# Mutational analysis of a minibinder against cyanophycinase

The target was cyanophycinase from Flavobacteriales.

Target sequence: MGPEYKKAFEFLGAKNVNILDIQNREQANSDPIVARANAADVVLLTGGDQLRLTSILGGTRFHDAILLKYQEQDFIYAGTSAGAAAASENMIYQGSSSEALLKGEIKTTQGLGFIENVIVDTHFVQRGRIGRLFQAVVNNPRTLGIGLGEDTGLFIKDETMTAIGSGLVILVDGRFIKDTNLTKIELGQPISIDNLTVHVMSQNDEFNLKTKELKIMNSQYHPMV

Starting binder sequence: MAKRTILIFLLEDNKIIDIELDRNEGKRKSSEESSEELDRFALKIFQGMREIKKAREEREKKR

Computed backbone of the complex, before any changes:
């Protein structure tokens, strides 16, 4: 569906929209593909398989180029579905939809590294995925768990995350966990967590990644323009 | 250092898309004006993806 993207983004003001055919690491290291990265103001990674995305792109010249551009502040990384999950430094790529928190059910690896100290999960409302987000956080309590609902996203600029769209964003903060049995149980046994903090964001709410403070905006109907 | 990321939650697809904007790289725009233009486009990315999803769903219903 490349023509849909090109047409839509050109209508919205893009001068040049390219669908990159990157199927393997050799292509991600090639001069033509790196030249595209260097010229781009935005790179959008859509859905698919986040493990495939990171296995192809991670540590390549393409990845290095867009990460450097992102750090220079004149670049947008955009990710939806798999691209959203891969945006963070730590990424869930597999996990049971079990309603119980069972030790060892999630698998994580290194993402693309655009956002530090977060872990992003998508489709989390479906089939008990909030439990795997809780487990990801208890495994590393310094990591903020972010669950994105359908038709929902985060615009992250500087230290502020702003919720966009019609659904919910769930934030899971493990900094105040009082106790857990995580290190005292075997694989497959249920995890207990005392004092996990959860925030719920809706459209226009803001969360500061440094202060860890949520600002709930008074919502009222605002027609777009 | 704060960083810019948009997390958009839409249809499954496995594309990598690069986009160039007309940012007038010359001396006509301040750093703040260029950054604001990029921010506005960032929000349009989300809106564009929502419209693509809606159009796809309408086509599926007609089949």
């Amino acid at each position: 569906m490349g023509p849909e993207y090109k047409k839509a983004f050109e209508f919205l003001g893009a001068k040049n929209v390219n669908i990159l055919d990157i199927q393997n690491r050799e292509q991600a290291n090639s001069d033509p593909i790196v030249a595209r990265a260097n010229a781009a103001d935005v790179v959008l990674l859509t859905g698919g398989d986040q493990l495939r995305l990171t296995s192809i792109l991670g540590g390549t010249r393409f990845h290095d180029a867009i990460l450097l551009k992102y750090q220079e502040q004149d670049f947008i990384y955009a990710g939806t579905s798999a691209g959203a999950a891969a945006a963070s430094e730590n990424m869930i790529y597999q996990g049971s939809s079990s309603e119980a928190l069972l030790k060892g059910e999630i698998k994580t690896t290194q993402g693309l590294g655009f956002i530090e100290n977060v872990i992003v999960d998508t489709h989390f409302v479906q089939r008990g995925r909030i439990g795997r987000l809780f487990q990801a956080v208890v495994n590393n309590p310094r990591t903020l768990g972010i669950g994105l609902g359908e038709d929902t996203g985060l615009f992250i600029k500087d230290e502020t995350m702003t919720a966009i769209g019609s659904g919910l964003v769930i934030l899971v903060d493990g900094r105040f966990i009082k106790d857990t049995n995580l290190t005292k149980i075997e694989l497959g046994q249920p995890i207990s967590i005392d004092n996990l903090t959860v925030h719920v964001m809706s459209q226009n709410d803001e969360f500061n990644l440094k202060t860890k403070e949520l600002k709930i905006m008074n919502s009222q109907y605002h027609p777009m323009v | 250092m704060a960083k810019r990321t948009i997390l958009i939650f839409l249809l499954e697809d496995n594309k990598i898309i690069d986009i160039e904007l007309d940012r007038n790289e010359g001396k006509r725009k301040s750093s703040e004006e260029s950054s604001e233009e990029l921010d506005r486009f960032a929000l349009k990315i989300f809106q564009g993806m929502r419209e693509i999803k809606k159009a796809r769903e309408e086509r599926e219903k007609k089949r």

All structures and outcomes reflect how a structure prediction model saw the interface, and none was measured in a laboratory.

## Trial 1

The starting design, the first reference, was mutated from A to L at position 2 and R to Q at position 4. A2 had grazed target D158, and R4, in the first strand, had rested against target Y70. The pair was predicted to diminish binding. The model could not place the variant confidently, leaving the cause unresolved.

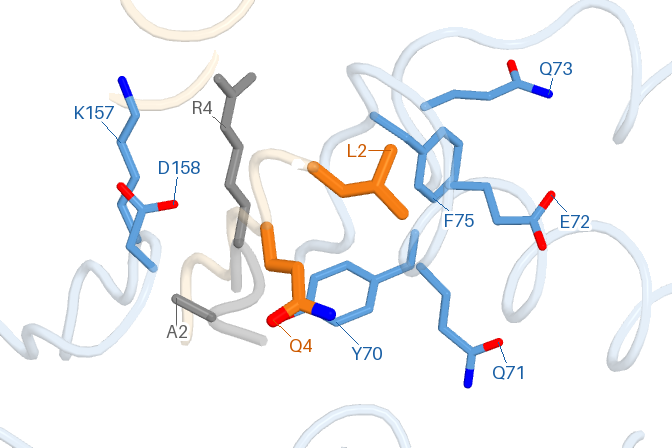
A to L at position 2 and R to Q at position 4, with old side chains gray, new ones orange and target residues, including Y70 and D158, blue. Dashes in these pictures mark polar contacts in a single prediction; the text goes by what most predictions agree on, which may be fewer bonds.

## Trial 2

D to N at position 13 was paired with K to V at position 44. Loop residue D13 had hydrogen-bonded to target Y5 and, through its backbone, T46, G47 and G48; helix residue K44 had contacted target L12. By the model, binding became less likely. No reliable pose emerged, and either lost charge could have mattered.

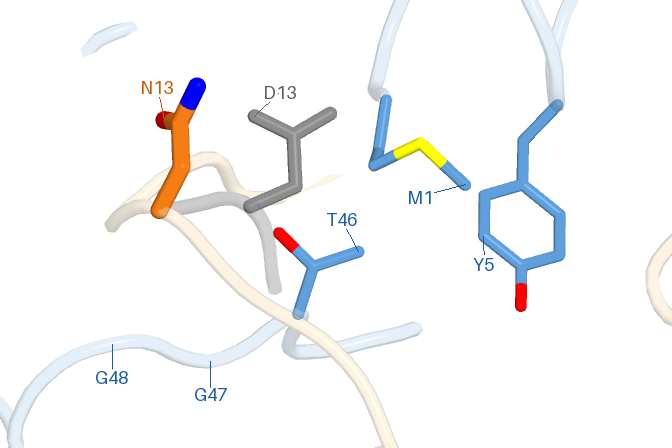
D to N at position 13, with target Y5 and T46 to G48.

## Trial 3

Two loop residues changed, L to I at position 10 and N to D at position 14. The L10 backbone had hydrogen-bonded to target T80, while N14 had skimmed target T46 to G48. Predicted binding was essentially unchanged.

I10 contacted target T122, H123, L148 and E150 and made a backbone bond with T152; the D14 backbone bonded to target T46. Loss of the salt bridge from binder K53 to target E150 may have offset these gains.

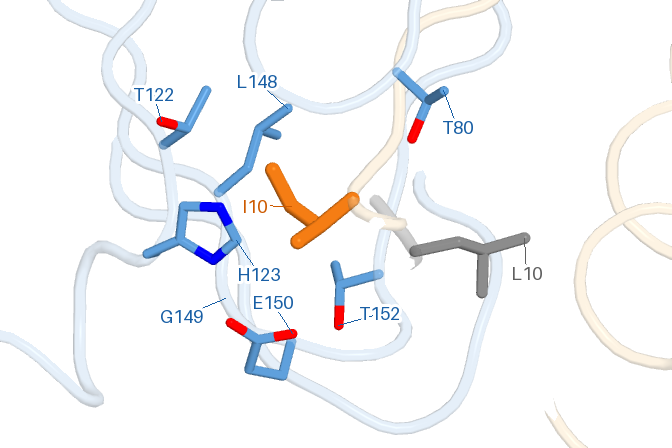
L to I at position 10, with target T80, T122, H123 and L148.

## Trial 4

This trial combined K to E at position 15 with I to F at position 17. Both original residues had touched target I19, and I17, in the second strand, also met target Y5 and L44. The model found binding about equally likely.

F17 additionally reached target G2 and F9, and E15 hydrogen-bonded to the target G2 backbone, but binder D13 lost contact with target Y5. The site apparently had room for a ring, without net benefit in this pairing.

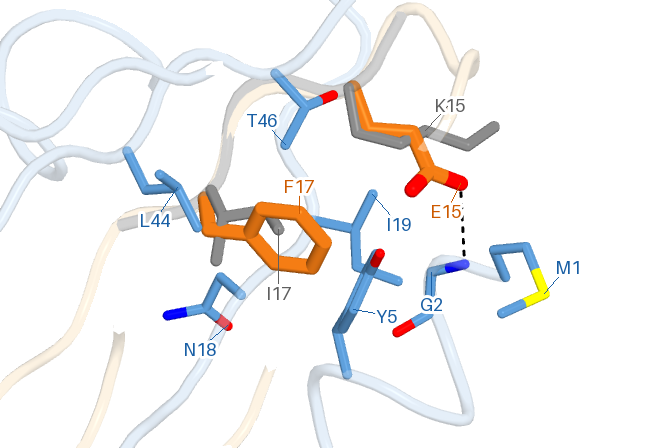
K to E at position 15 and I to F at position 17, with target G2, Y5, I19 and L44.

## Trial 5

The mutations were T to W at position 5 and D to L at position 39. Strand residue T5 had lightly touched target Y70, Y77, F155 and I156, and helix residue D39 had formed a salt bridge with target K157. Together they were predicted to diminish binding. The pose was uncertain; tryptophan's bulk and removal of the salt bridge were both plausible causes.

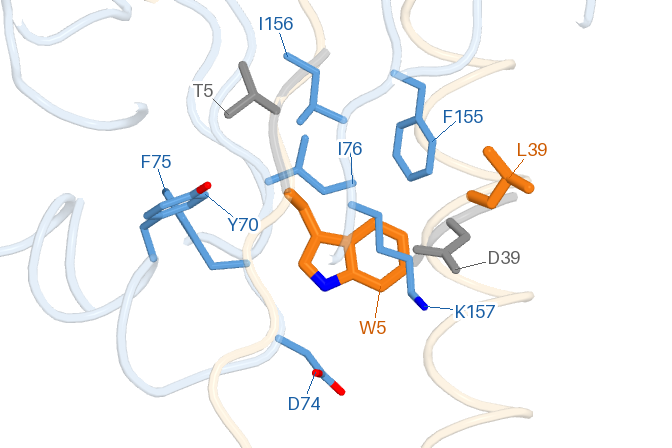
T to W at position 5 and D to L at position 39, with target Y70, F155 and K157.

## Trial 6

N to Y at position 14 accompanied D to Q at position 22. Both loop residues had made only marginal contact, N14 with target T46 to G48 and D22 with target K15. The variant was less likely to bind, by the model. It had no dependable pose, and the sparse original contacts did not explain the decline.

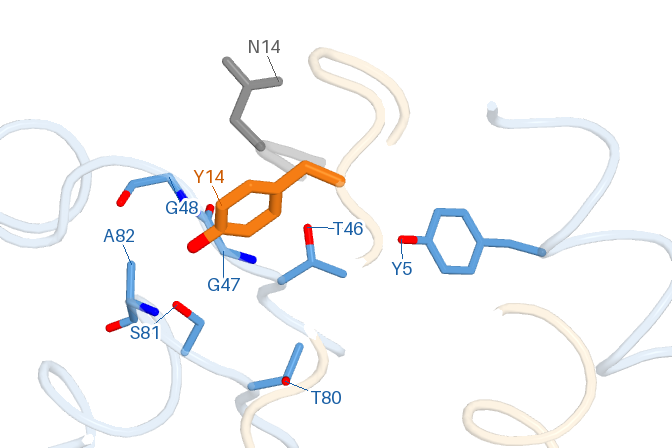
N to Y at position 14, overlaid on the reference pose, with target T46, G47 and G48.

## Trial 7

A to L at position 2 was combined with D to N at position 13. A2 had brushed target D158, whereas D13 had bonded to target Y5 and T46 to G48. The prediction was for diminished binding, with no trustworthy placement. Each mutation had already appeared in an unfavorable pair, so neither could be singled out.

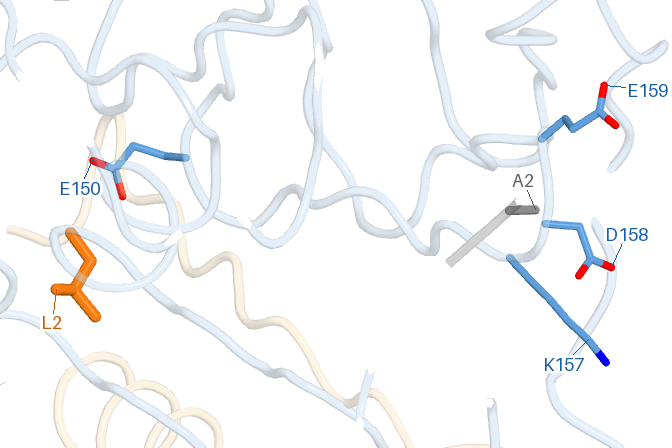
A to L at position 2, overlaid on the reference pose, with target K157 and D158.

## Trial 8

The binder received N to T at position 14 and I to L at position 17. N14 had bordered target T46 to G48, and I17 had lain against target Y5, I19 and L44. The model judged binding less likely and did not settle on a pose. Leucine's weaker preference for strands, compared with isoleucine or phenylalanine, may have contributed, as may a branched threonine in the loop.

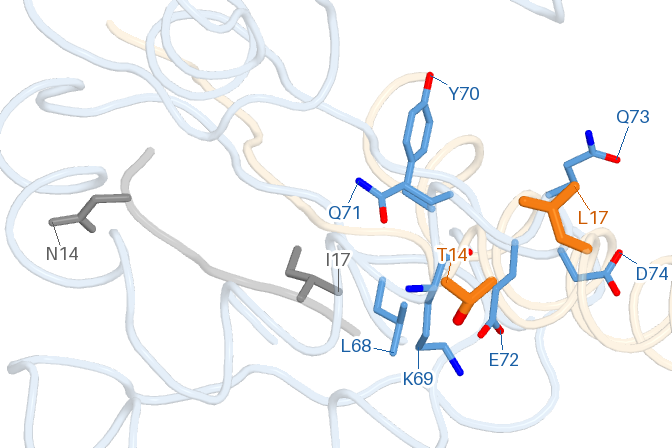
N to T at position 14 and I to L at position 17, overlaid on the reference pose, with target L68 to D74.

## Trial 9

L to W at position 7 was tested with R to Q at position 23. Strand residue L7 had faintly contacted target G79 and L154, and loop residue R23 had formed a salt bridge with target D41. These mutations were predicted to diminish binding. Without a reliable complex, crowding by tryptophan could not be distinguished from loss of the charge pair.

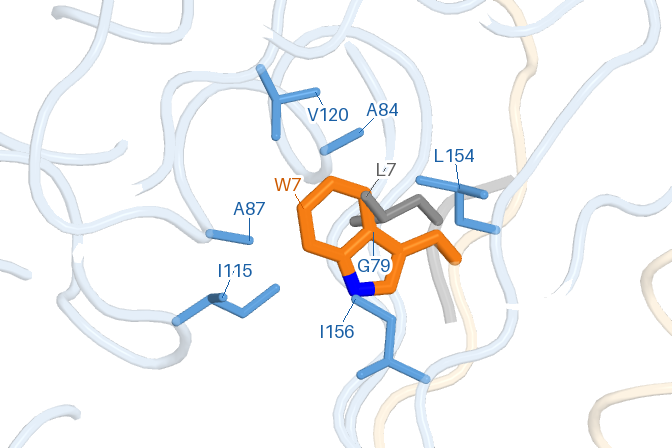
L to W at position 7, with target A84, I115, V120 and L154.

## Trial 10

The next pair was L to I at position 7 and D to S at position 13. L7 had grazed target G79 and L154, while D13 had engaged target Y5 and T46 to G48. Binding was less likely, by the model, and the placement was unclear. Another decline upon replacing D13 suggested a role for aspartate, although it was never changed alone.

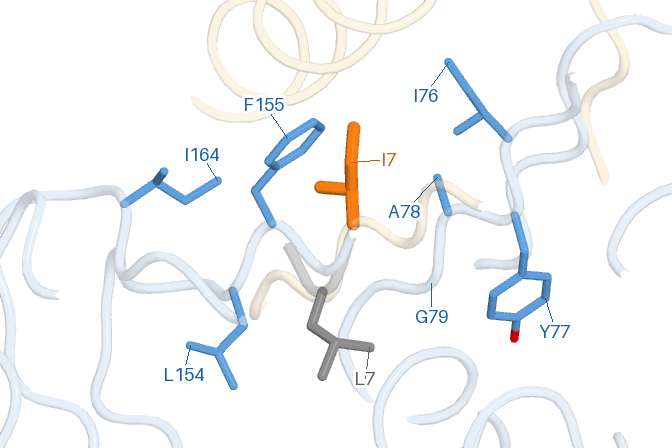
L to I at position 7, with target G79, L154 and F155.

## Trial 11

This variant carried A to R at position 2 and I to M at position 6. Contact had been slight for both, A2 with target D158 and strand residue I6 with target Y77, L154 and F155. Predicted binding stayed level, and the starting design remained the reference.

R2 met target E72, and M6 lay among target Y70, Y77, A87, F114, I115 and I156. The contacts did not explain why occupying this hydrophobic patch brought no gain.

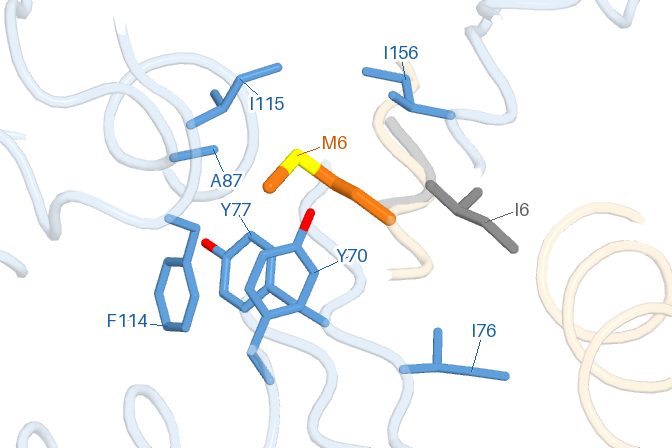
I to M at position 6, with target Y70, Y77, I115 and I156.

## Trial 12

T to V at position 5 was introduced with I to E at position 52. T5 had only skirted target Y70, Y77, F155 and I156, while helix residue I52 had contacted target E4, Y5 and A8. The pair was predicted to boost binding greatly, and the variant became the reference.

V5 nestled against target Y70, Y77 and I115 and formed a backbone hydrogen bond with I156. Binder R4 gained a salt bridge with target D74. E52 still touched target E4 and Y5 but brought a like charge near E4, which lost its salt bridge with binder R56. Valine replaces threonine's hydroxyl with a methyl group, suiting both a strand and a hydrophobic patch. It seemed the likelier contributor, although the mutations were not separated.

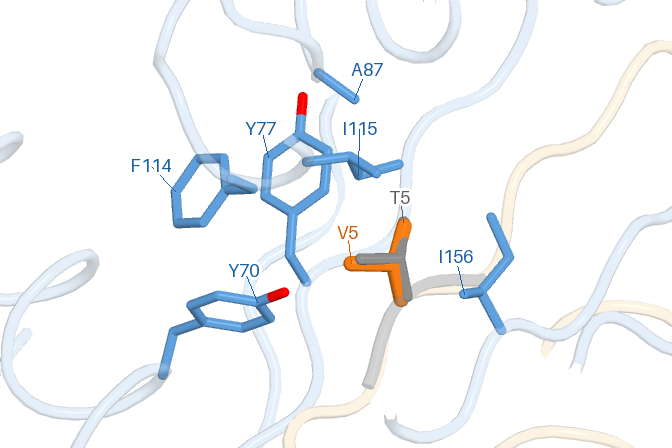
T to V at position 5, with target Y70, Y77, I115 and I156.

## Trial 13

The new reference was mutated from V to F at position 5 and D to L at position 13. V5 had sat against target Y70, Y77 and I115, and D13 had hydrogen-bonded to target Y5, T46 and G47. By the model, binding was far less likely. No credible pose remained. Phenylalanine may have overfilled the patch, as suspected for tryptophan, while leucine could not supply aspartate's side-chain hydrogen bonds.

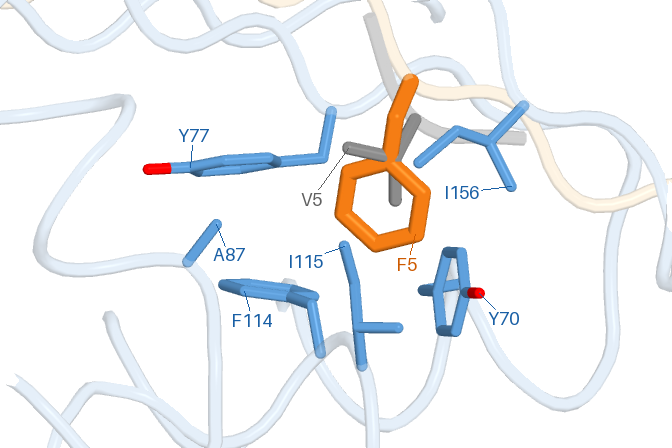
V to F at position 5, with target Y70, Y77 and I115.

## Trial 14

M to E at position 1 came with Q to E at position 47. Binder M1 had rested on target E72, Q73 and D74, and helix residue Q47 on target L12. The mutations were predicted to diminish binding sharply.

Neither glutamate kept a stable target contact, and binder F9 lost its packing against target T122 and L148. Repulsion from the acidic target E72 and D74 was a plausible cause, though a charge beside the hydrophobic target L12 could also have been costly.

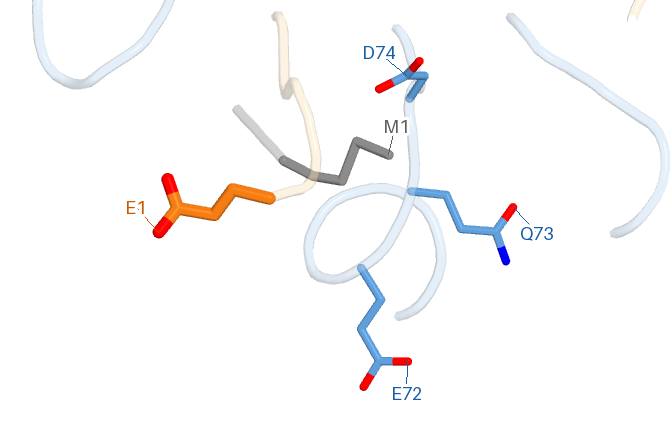
M to E at position 1, with target E72, Q73 and D74.

## Trial 15

The mutations were F to Q at position 9 and F to S at position 41. In the first strand, binder F9 had contacted target S81, T122, H123 and L148 to E150; in the helix, F41 had met target A14 and V42. The model rated this variant less likely to bind.

Q9 retained only packing against target T122 and a backbone bond with T152, and S41 made no lasting contact. The smaller polar residues probably failed to replace the surface buried by one or both rings.

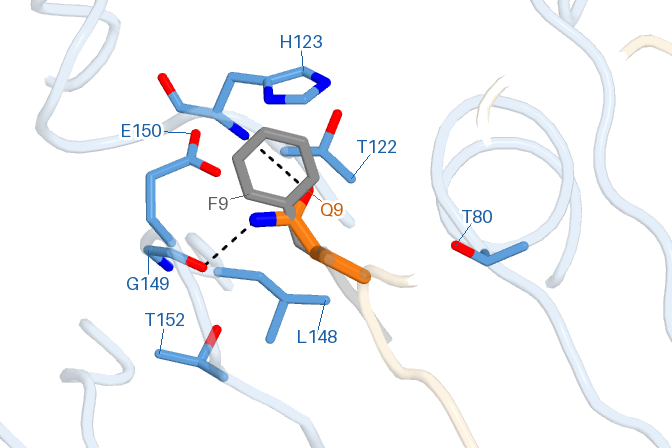
F to Q at position 9, with target T122, H123, L148 and T152.

## Trial 16

A to N at position 2 was paired with E to D at position 20. A2 had touched target K157. E20, in the second strand, had made backbone bonds with target K15 and N16 and a salt bridge with R36. The predicted likelihood of binding hardly moved.

N2 made only glancing contacts. The shorter D20 held on to target N16 but lost the salt bridge and lay near the like-charged target D41, suggesting that this bridge was dispensable.

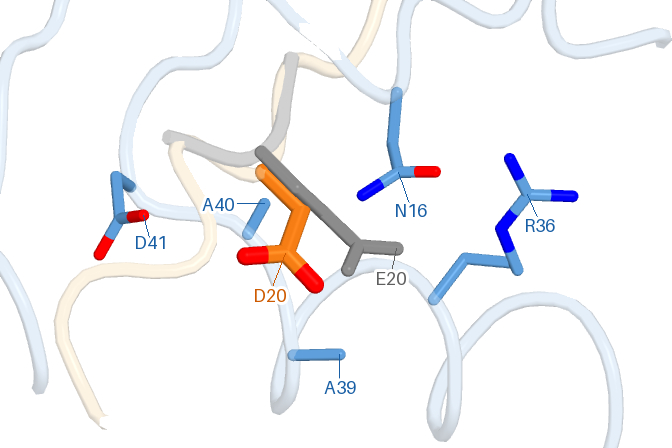
E to D at position 20, with target N16, R36 and D41.

## Trial 17

This trial introduced D to A at position 18 and E to V at position 52. Strand residue D18 had hydrogen-bonded to target N18, contacted L20 and A40, and formed a salt bridge with R36. E52 had lain against target E4 and Y5. The combination was predicted to boost binding and became the reference.

A18 kept the backbone bond with target N18 and contact with L20, while target R36 lost its salt bridges to binder positions 18 and 20. V52 still touched target E4 and Y5, and binder R56 regained its salt bridge with E4. Relief of charge repulsion offered a likely explanation, but alanine's contribution could not be separated.

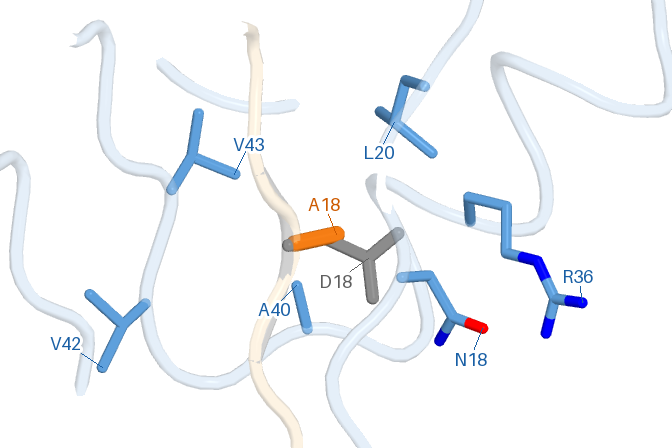
D to A at position 18, with target N18, L20 and R36.

## Trial 18

L to E at position 11 was combined with F to W at position 41. The backbone of loop residue L11 had bonded to target T80, and F41 had touched target V42. The variant was about as likely to bind, by the model, and the reference was retained.

E11 had no persistent contact. W41 reached target L12, G13 and A14, but binder K44 and I45 lost some packing, so the larger ring may simply have redistributed contacts along the helix.

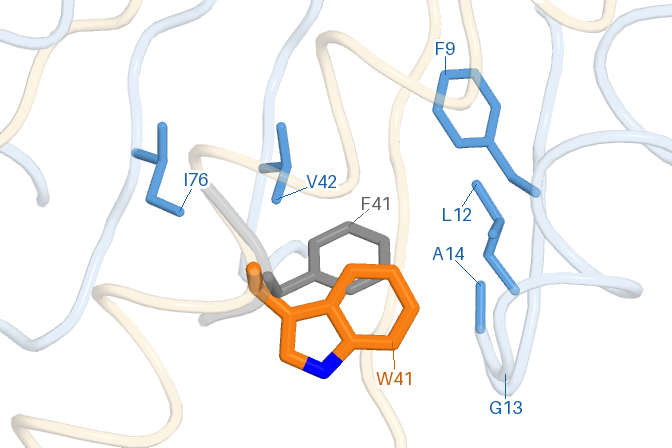
F to W at position 41, with target L12, G13, A14 and V42.

## Final design and target preferences

The best design came from trial 17 and was far more likely to bind than the start, by the model. Its net mutations were T to V at position 5, D to A at position 18 and I to V at position 52.

Final binder sequence: MAKRVILIFLLEDNKIIAIELDRNEGKRKSSEESSEELDRFALKIFQGMREVKKAREEREKKR

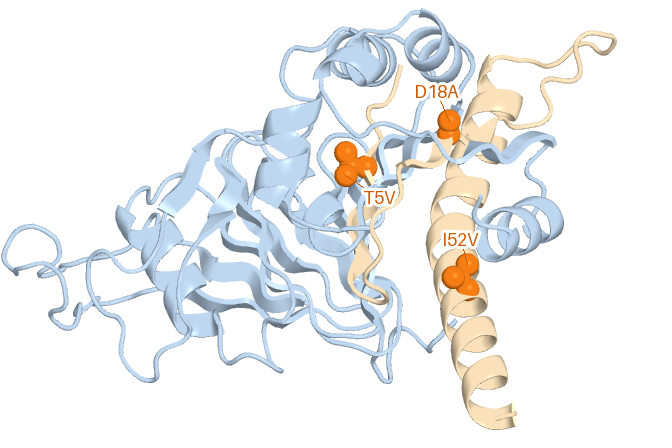
The final complex, with the target pale blue, the binder pale orange and side chains differing from the start as orange spheres.

The confidently modelled interface rested on two binder strands paired with the target backbone, supported by a helix. The predictions favored hydrophobic side chains along these strands: a compact V5 against target Y70, Y77 and I115, L7 against target V120 and I156, and an aromatic F9 against target H123 and L148. Binder I16, I17 and I19 packed the second strand, where alanine sufficed at position 18. Between the strands, aspartate appeared preferable at position 13.

On the helix, the favored designs kept an aromatic residue at position 41 and hydrophobic I45, F46 and M49, and the best had a nonpolar residue at position 52. Binder D39, R50 and K53 complemented target K157, D151 and E150, respectively, while binder R56 and R59 paired with target E4.

Because every trial changed two residues, these preferences remained inferences. The predictions disfavored variants with bulky aromatics at positions 5 or 7, any tested replacement of D13, polar residues at both 9 and 41, or glutamates at both 1 and 47. They also argued against placing negative charge beside target E4, E72 or D74.